User: A glutamate sits near the end of a helix in the site of interest on my target, a DUF721 domain-containing protein from Betaproteobacteria. What does a nanobody need to bind there?

The target is: MTPPPKQQAHTRPLSEALGANAMLGNLLERLRESEARLRCVRQVLPPAMRAHVRGGVLDEEGWNLLVPNSAVAAKLRQCLPLIEQVLLEDGWRRVALRVKVQAPER

The starting nanobody is: EVQLVESGGGVVQPGGSLRLSCAASGSTSGIRGMYWYRQAAGIERELIATIRSDGRTGLVDSVKGRFTISRDNSENTMYLQMNSLRAEDTGLYYCAARSKISDTRDLYWGQGTLVTVSS

Structure prediction before any mutation:
Amino acid sequence: MTPPPKQQAHTRPLSEALGANAMLGNLLERLRESEARLRCVRQVLPPAMRAHVRGGVLDEEGWNLLVPNSAVAAKLRQCLPLIEQVLLEDGWRRVALRVKVQAPER
Amino acid sequence: EVQLVESGGGVVQPGGSLRLSCAASGSTSGIRGMYWYRQAAGIERELIATIRSDGRTGLVDSVKGRFTISRDNSENTMYLQMNSLRAEDTGLYYCAARSKISDTRDLYWGQGTLVTVSS
Repeated sequence: MTPPPKQQAHTRPLSEALGANAMLGNLLERLRESEARLRCVRQVLPPAMRAHVRGGVLDEEGWNLLVPNSAVAAKLRQCLPLIEQVLLEDGWRRVALRVKVQAPER
Repeated sequence: EVQLVESGGGVVQPGGSLRLSCAASGSTSGIRGMYWYRQAAGIERELIATIRSDGRTGLVDSVKGRFTISRDNSENTMYLQMNSLRAEDTGLYYCAARSKISDTRDLYWGQGTLVTVSS
């Protein structure tokens, strides 16, 4: 992984510039996918839960669903098999769904 | 553009059975997944069952083994067979449907049908 090259270097290798752009592009694609998956999930969540669920890290191993506290996490975990079916119907590939609490101390 | 009408609710004793129906009308060719929600008093409505257009299903653990969801695409009707009913199953049961993915607004909803489990 190479950092973006400085703009003033005329001898800067094209491969370094392309590598930095490709890494940024991969990150943006994962962020867009996480947001698209979240929109799909939010359609089926109850309104109050919908407001509390956020999309987190999406990687090859899974996708994080972020919630503010353990009570919301427990409710969301009960729905994961149903959420998986909704995502598959929309054409998303299967990934592990991971519920993570991301909030101030309880 | 899609209208959903639930039926089959009623009063039943613990251990009894009910079959709920959800009939869809209007622009039904665009319906994808269909869902059952239930709402007990003082609680936010919860998703309890899903059925995909290809017939695959999902159920929350609390109803697995007791409830069965099915779908008759020729009649545009979804069913929820509820067996071994318990007092905690009492509530208002809603049918919901999702259209094509490009419509990311709210689900289509029925008005609900009441299920009361009491002796």

Expert: That residue is the target's Glu89, and comparing mutations shows what suits the surface around it. Every structure and outcome here is computed, with nothing measured in a lab. Numbering runs sequentially along each chain and follows no antibody scheme.

User: Which is predicted to bind more strongly, the starting design or G58I?

Expert: The starting design is predicted to be stronger, so it stays. The mutation puts a bulky, branched side chain on a CDR2 glycine. Neither design settles reliably on the target, so no contacts explain the drop.

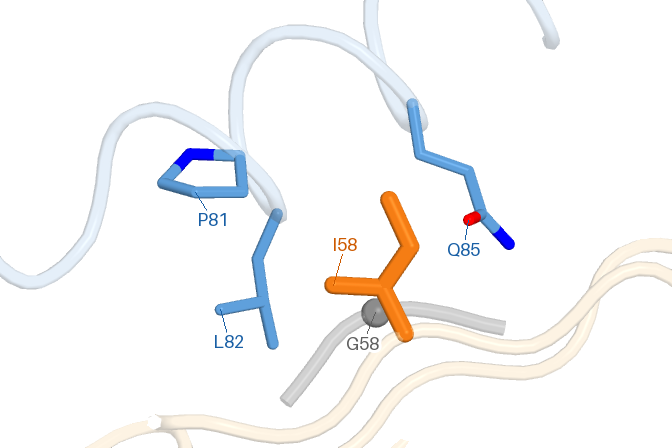
G58I is shown near target Pro81, Leu82 and Gln85, with the old side chain in gray, the new one in orange and target residues in blue. Dashes in these pictures mark polar contacts in a single prediction; only those that persist from model to model count as bonds in the text.

User: Should R98T be avoided?

Expert: Yes, predicted binding drops. CDR3 trades a long, positive side chain for a short, neutral one. Reach or charge may matter, but both placements are too uncertain to tell.

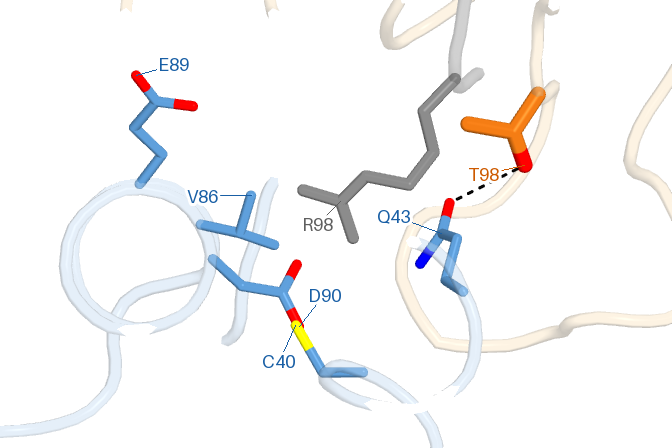
R98T is shown with target Gln43, Val86, Glu89 and Asp90.

User: Is the nanobody predicted to be a worse binder after R105Y?

Expert: No, it is predicted to bind better and becomes the best design so far. It now takes a definite position, with Tyr105 in CDR3 lying against the target's Asp90. The ring may offer a firmer packing surface than the flexible arginine.

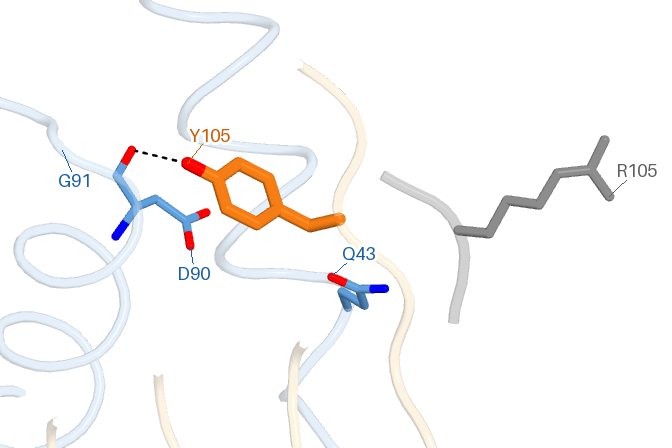
R105Y is shown with target Gln43, Asp90 and Gly91, the old binder laid onto the new pose.

User: With Tyr105 kept, would you expect G33E to bind less well?

Expert: Yes, it is expected to bind more weakly. Gly33 in CDR1 makes a backbone hydrogen bond to the target's Glu89, and with glutamate there the nanobody has no reliable placement. The new side chain probably crowds this close approach, besides bringing like charges together.

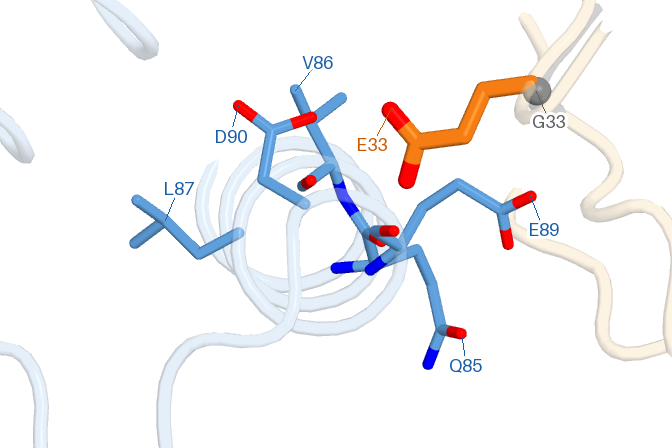
G33E is laid onto the earlier design's pose, beside target Gln85, Val86, Glu89 and Asp90.

User: Does G58A tighten or loosen the modelled complex?

Expert: It tightens the modelled complex greatly, and Ala58 joins Tyr105 in the best design so far. The binder's Gly58 only grazes target Leu82 and Gln85, whereas alanine rests against Pro81 and Leu82. The binder's Arg98 also gains contact with target Val86. Since isoleucine fares worse in the starting design, this nonpolar patch seems to have room for a methyl group and little more.

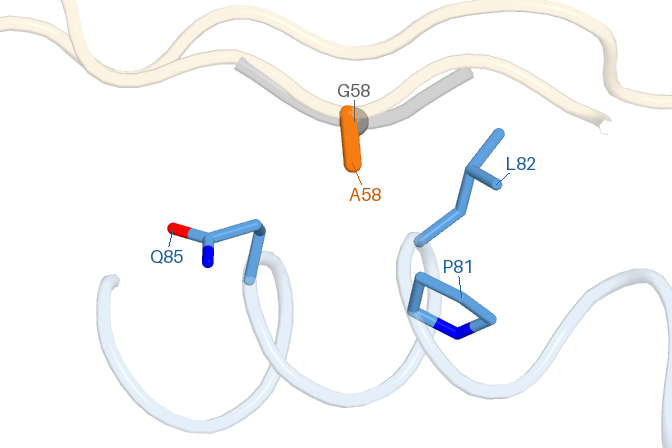
G58A is shown with target Pro81, Leu82 and Gln85.

User: How does S53R/D106I rank against that design?

Expert: It is predicted to be stronger, and both mutations carry forward. In CDR2, Ser53 hydrogen-bonds to the target's Glu89, and Arg53 does so through the backbone. In CDR3, residue 106 only brushes target Gln43 either way. Adding a positive charge and removing a negative one may suit the target's acidic Glu89 and Asp90, but neither mutation can be credited alone.

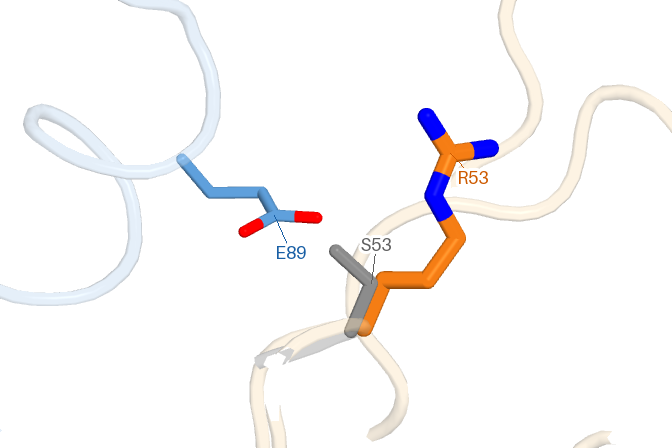
S53R is shown with target Glu89.

User: Is R32K one to avoid?

Expert: Yes, computed binding falls. Either side chain at this CDR1 position lies against the target's Glu89. With lysine, however, binder Tyr35 loses target Val44, binder Thr50 loses target Gln85, and binder Arg56 comes near the like-charged target Arg94. Arginine's broad, flat tip may help seat the whole nanobody.

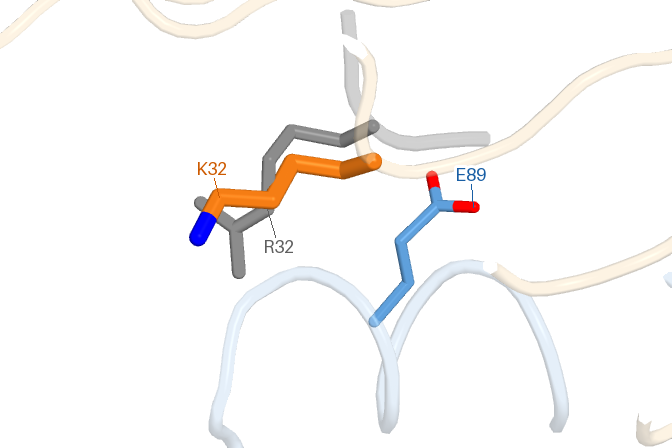
R32K is shown with target Glu89.

User: Is T50S/L59W expected to make a worse binder than the best design so far?

Expert: Yes, it is predicted to bind worse. In CDR2, Thr50 touches target Leu82 and Gln85, while serine keeps only Leu82. Binder Leu59 skims target Leu82, and the larger tryptophan still only skims Gln78, Pro81 and Leu82. Some contacts appear, including a backbone hydrogen bond from binder Thr57 to target Gln85, but binder Tyr35 loses target Val86, and framework Glu44 lets go of target Pro46 and Ala48. Either mutation could be responsible.

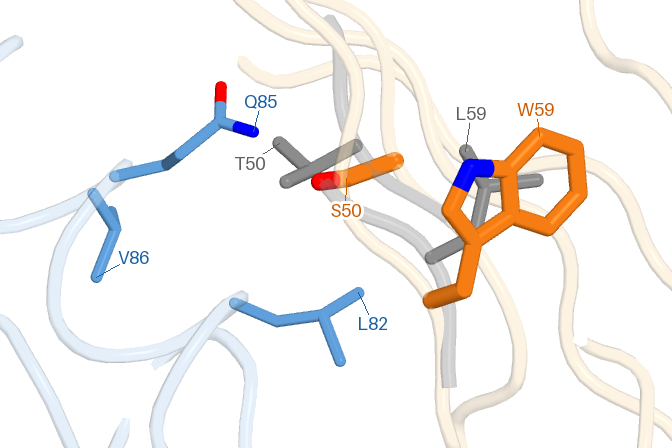
T50S/L59W is shown with target Leu82, Gln85 and Val86.

User: Is weaker binding predicted for R32K/A58N?

Expert: Yes, much weaker binding is predicted. Binder residue 32 still meets target Glu89, and residue 58 still meets Pro81 and Leu82, but the binder's Tyr35, Thr50 and Arg52 lose target Val44, Gln85 and Leu88 respectively. The drop exceeds that for R32K alone, suggesting that asparagine is too large or too polar for alanine's spot.

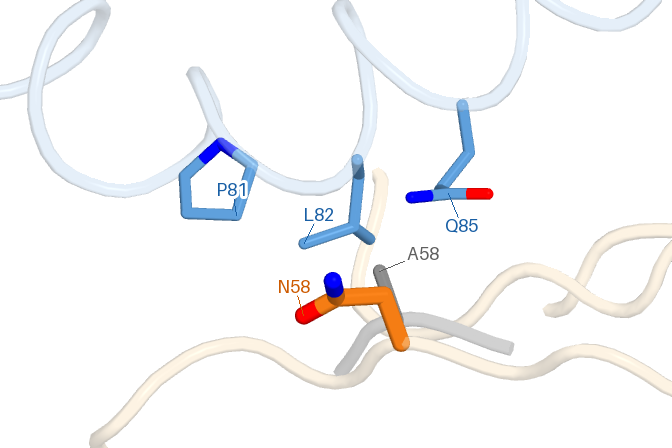
A58N is shown with target Pro81, Leu82 and Gln85.

User: Is the modelled complex tighter or looser with L107V?

Expert: The modelled complex is looser. Both side chains in CDR3 lean on target Gln43, but contacts rearrange around target Glu89. It gains a hydrogen bond from binder Tyr35 and a salt bridge from Arg98, while losing Arg52's packing and Arg53's backbone bond. The shorter valine may shift the nanobody in a way that new polar contacts do not repay.

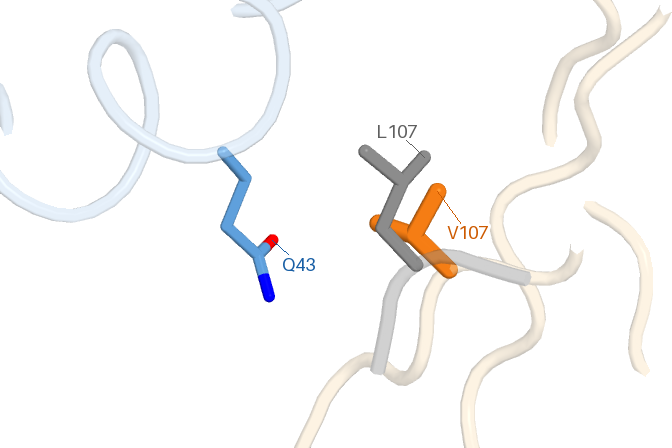
L107V is shown with target Gln43.

User: Which is computed to be stronger, R53H/Y105H or the best design so far?

Expert: The best design so far, by a wide predicted margin. The binder's His53 has no lasting contact to replace Arg53's backbone bond to target Glu89. Its His105 keeps tyrosine's backbone bond to target Gln43 and its packing against Asp90, and adds a hydrogen bond to Asp90. That casts suspicion on position 53, though the pair does not separate the effects.

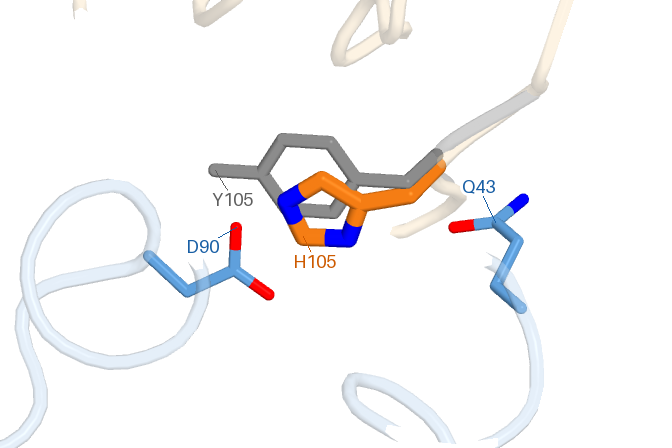
Y105H is shown with target Gln43 and Asp90.

User: Should I stay away from G33H?

Expert: Yes, predicted binding drops sharply. The binder's Gly33 now sits just within reach of target Glu89, and with histidine no dependable arrangement emerges. Histidine is not acidic like the earlier glutamate, so bulk looks like the shared problem.

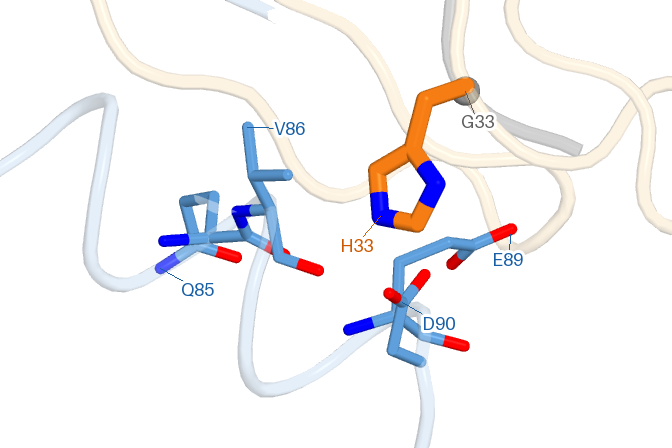
G33H is laid onto the earlier design's pose, beside target Gln85, Val86, Glu89 and Asp90.

User: Is the binder any worse after I101A?

Expert: No, it is predicted to bind about the same, and Ile101 stays. Neither residue at this CDR3 position keeps contact with the target, which probably explains why trimming it matters little.

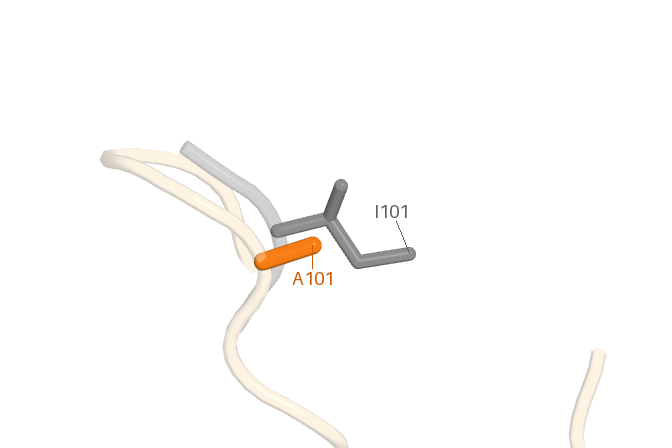
I101A is shown with no target residue close enough to be drawn.

User: Would you expect the reversal Y105R to bind less well?

Expert: No, comparable binding is expected, and Tyr105 is retained. Both residues make the backbone hydrogen bond to target Gln43, and arginine replaces packing against target Asp90 with a salt bridge. Tyrosine's earlier advantage therefore seems to depend on the rest of the binder. Binder Thr50 loses target Gln85 here too, so that loss alone is a poor explanation for other designs' drops.

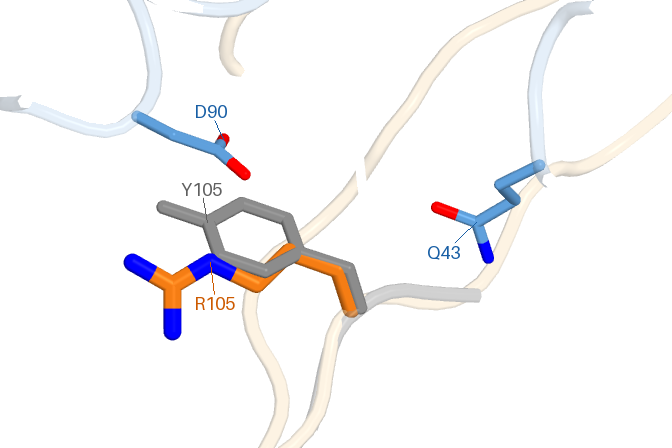
Y105R is shown with target Gln43 and Asp90.

User: Does G33I tighten or loosen the computed complex?

Expert: It greatly loosens the modelled complex. Where glycine hardly reaches target Glu89, isoleucine presses on Gln85, Val86 and Glu89, and binder Arg53 loses its backbone bond to Glu89. Despite the added contact, the side chain probably props the loops away from the helix.

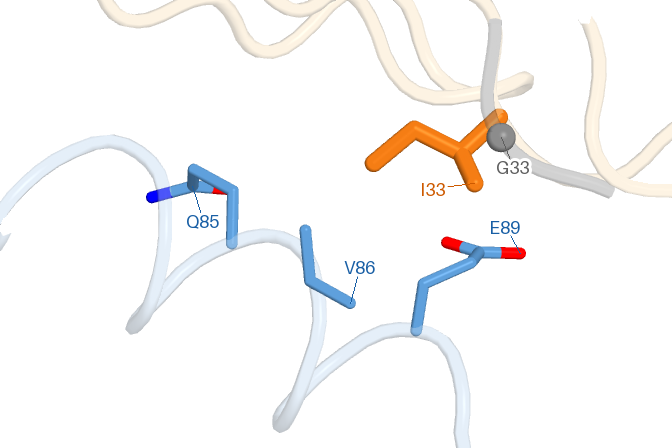
G33I is shown with target Gln85, Val86 and Glu89.

User: How does L107Q rank against the best design so far?

Expert: It is predicted to be far weaker. Binder Leu107 rests against target Gln43, while the glutamine design finds no reliable placement. An amide in place of a nonpolar tip may remove packing that steadies CDR3.

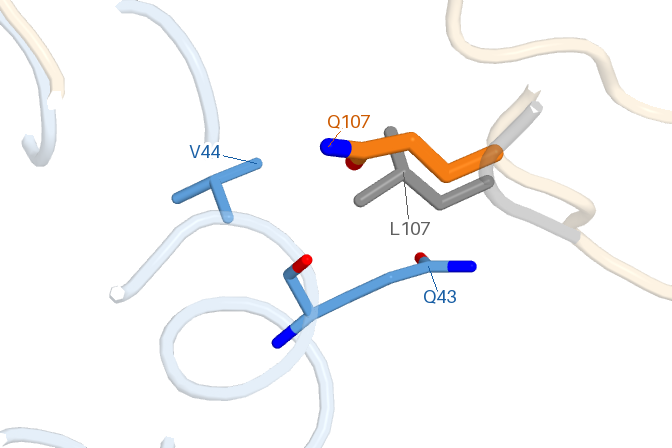
L107Q is shown with target Gln43 and Val44.

User: Should T57Y/L107H be avoided?

Expert: Yes, computed binding declines. Residue 57 in CDR2 only grazes target Gln85, whether threonine or tyrosine. Binder His107 exchanges leucine's packing against target Gln43 for glancing contact with Gln43 and Val44. This fits the other replacements of Leu107, although T57Y may contribute.

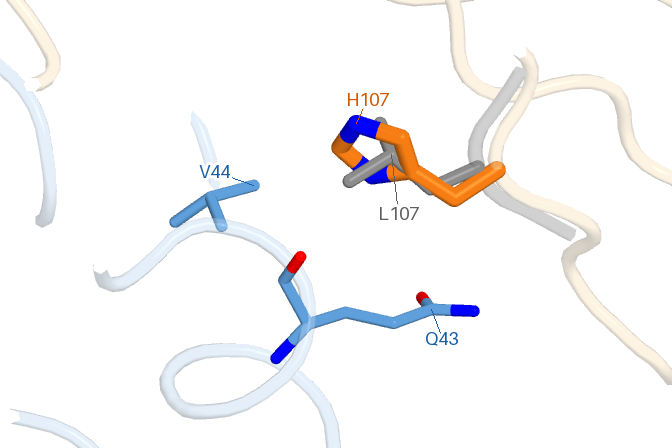
L107H is shown with target Gln43 and Val44.

User: Is the nanobody expected to be a worse binder with R52E/I106L?

Expert: Yes, it is predicted to bind far worse. Arg52 in CDR2 hydrogen-bonds to target Gln85 and lies along Gln85, Leu88 and Glu89. Glutamate loses that bond and the Leu88 contact, and puts a negative charge beside Glu89. Framework Glu44 also loses target Pro46 and Ala48. Binder residue 106 stays at the fringe of target Gln43, so the charge reversal is the likelier cause, though it is not isolated.

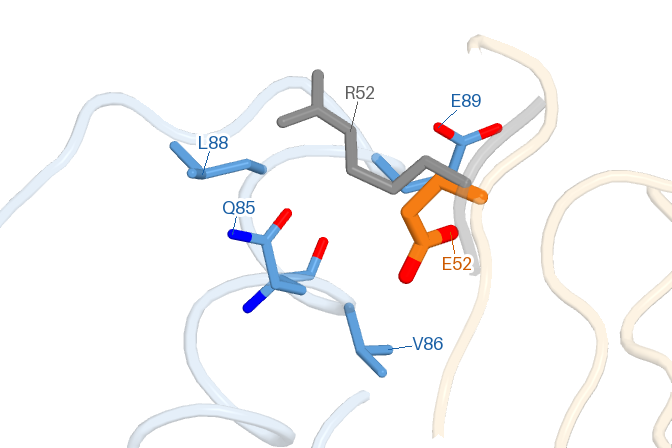
R52E is shown with target Gln85, Val86, Leu88 and Glu89.

User: Is R32F expected to bind less well than the best design so far?

Expert: Yes, far weaker binding is predicted. The ring still lies against target Glu89, but without arginine's charge. Binder Tyr35 and Arg98 gain polar contacts to Glu89, while Arg53 loses its backbone bond there. Since lysine also falls short, though by less, both charge and shape probably count.

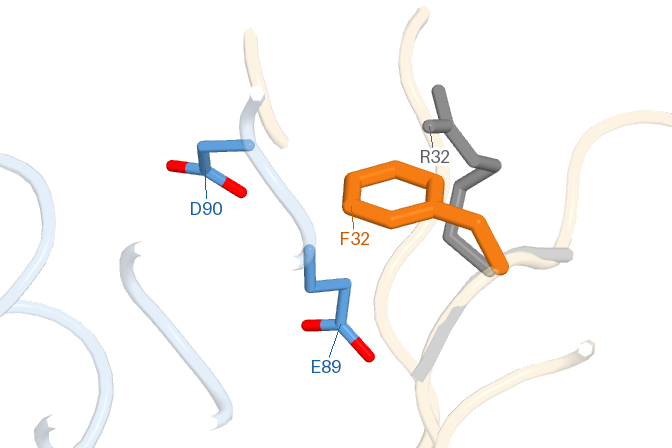
R32F is shown with target Glu89 and Asp90, the old binder laid onto the new pose.

User: Which design is best overall?

Expert: The one carrying S53R/G58A/R105Y/D106I. It is predicted to bind far better than the start, with moderate confidence in its interface.

Its sequence is: EVQLVESGGGVVQPGGSLRLSCAASGSTSGIRGMYWYRQAAGIERELIATIRRDGRTALVDSVKGRFTISRDNSENTMYLQMNSLRAEDTGLYYCAARSKISDTYILYWGQGTLVTVSS

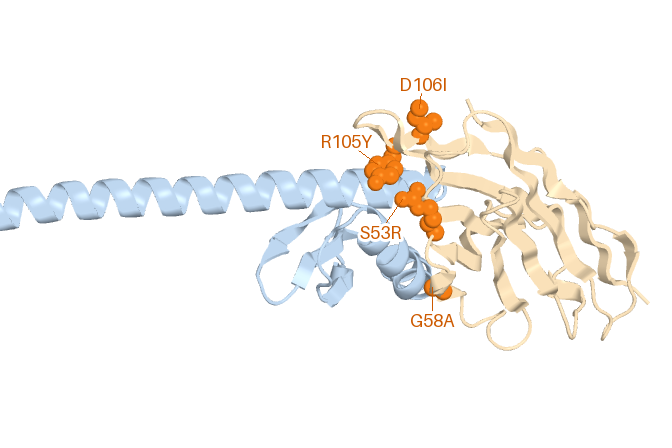
The whole final complex is shown with the target in pale blue, the binder in pale orange and side chains that differ from the start as orange spheres.

User: What does this target want from a binder?

Expert: Around the target's acidic Glu89 and Asp90, the predictions favor arginines. The binder's Arg32 and Arg52 lie against Glu89, Arg53 bonds to it through the backbone, and Arg98 forms a salt bridge with Asp90. The evidence for positions 52 and 53, as for Ile106, comes only from paired mutations. Beside Asp90, binder position 105 takes tyrosine or arginine once the other mutations are present.

Elsewhere they favor closely fitted nonpolar side chains: alanine at binder position 58 against target Pro81 and Leu82, and leucine at 107 against target Gln43. Binder Leu47, Thr50 and Val60 also gather around target Leu82, Tyr35 covers target Val44 and Val86, and framework Tyr37 and Glu44 hydrogen-bond to the target's backbone, though none of these is mutated alone.

The predictions argue against replacing the binder's Gly33, placing larger residues than alanine at 58, shortening Leu107 or making it polar, exchanging Arg32 even for lysine, and bringing negative charge close to the target's Glu89.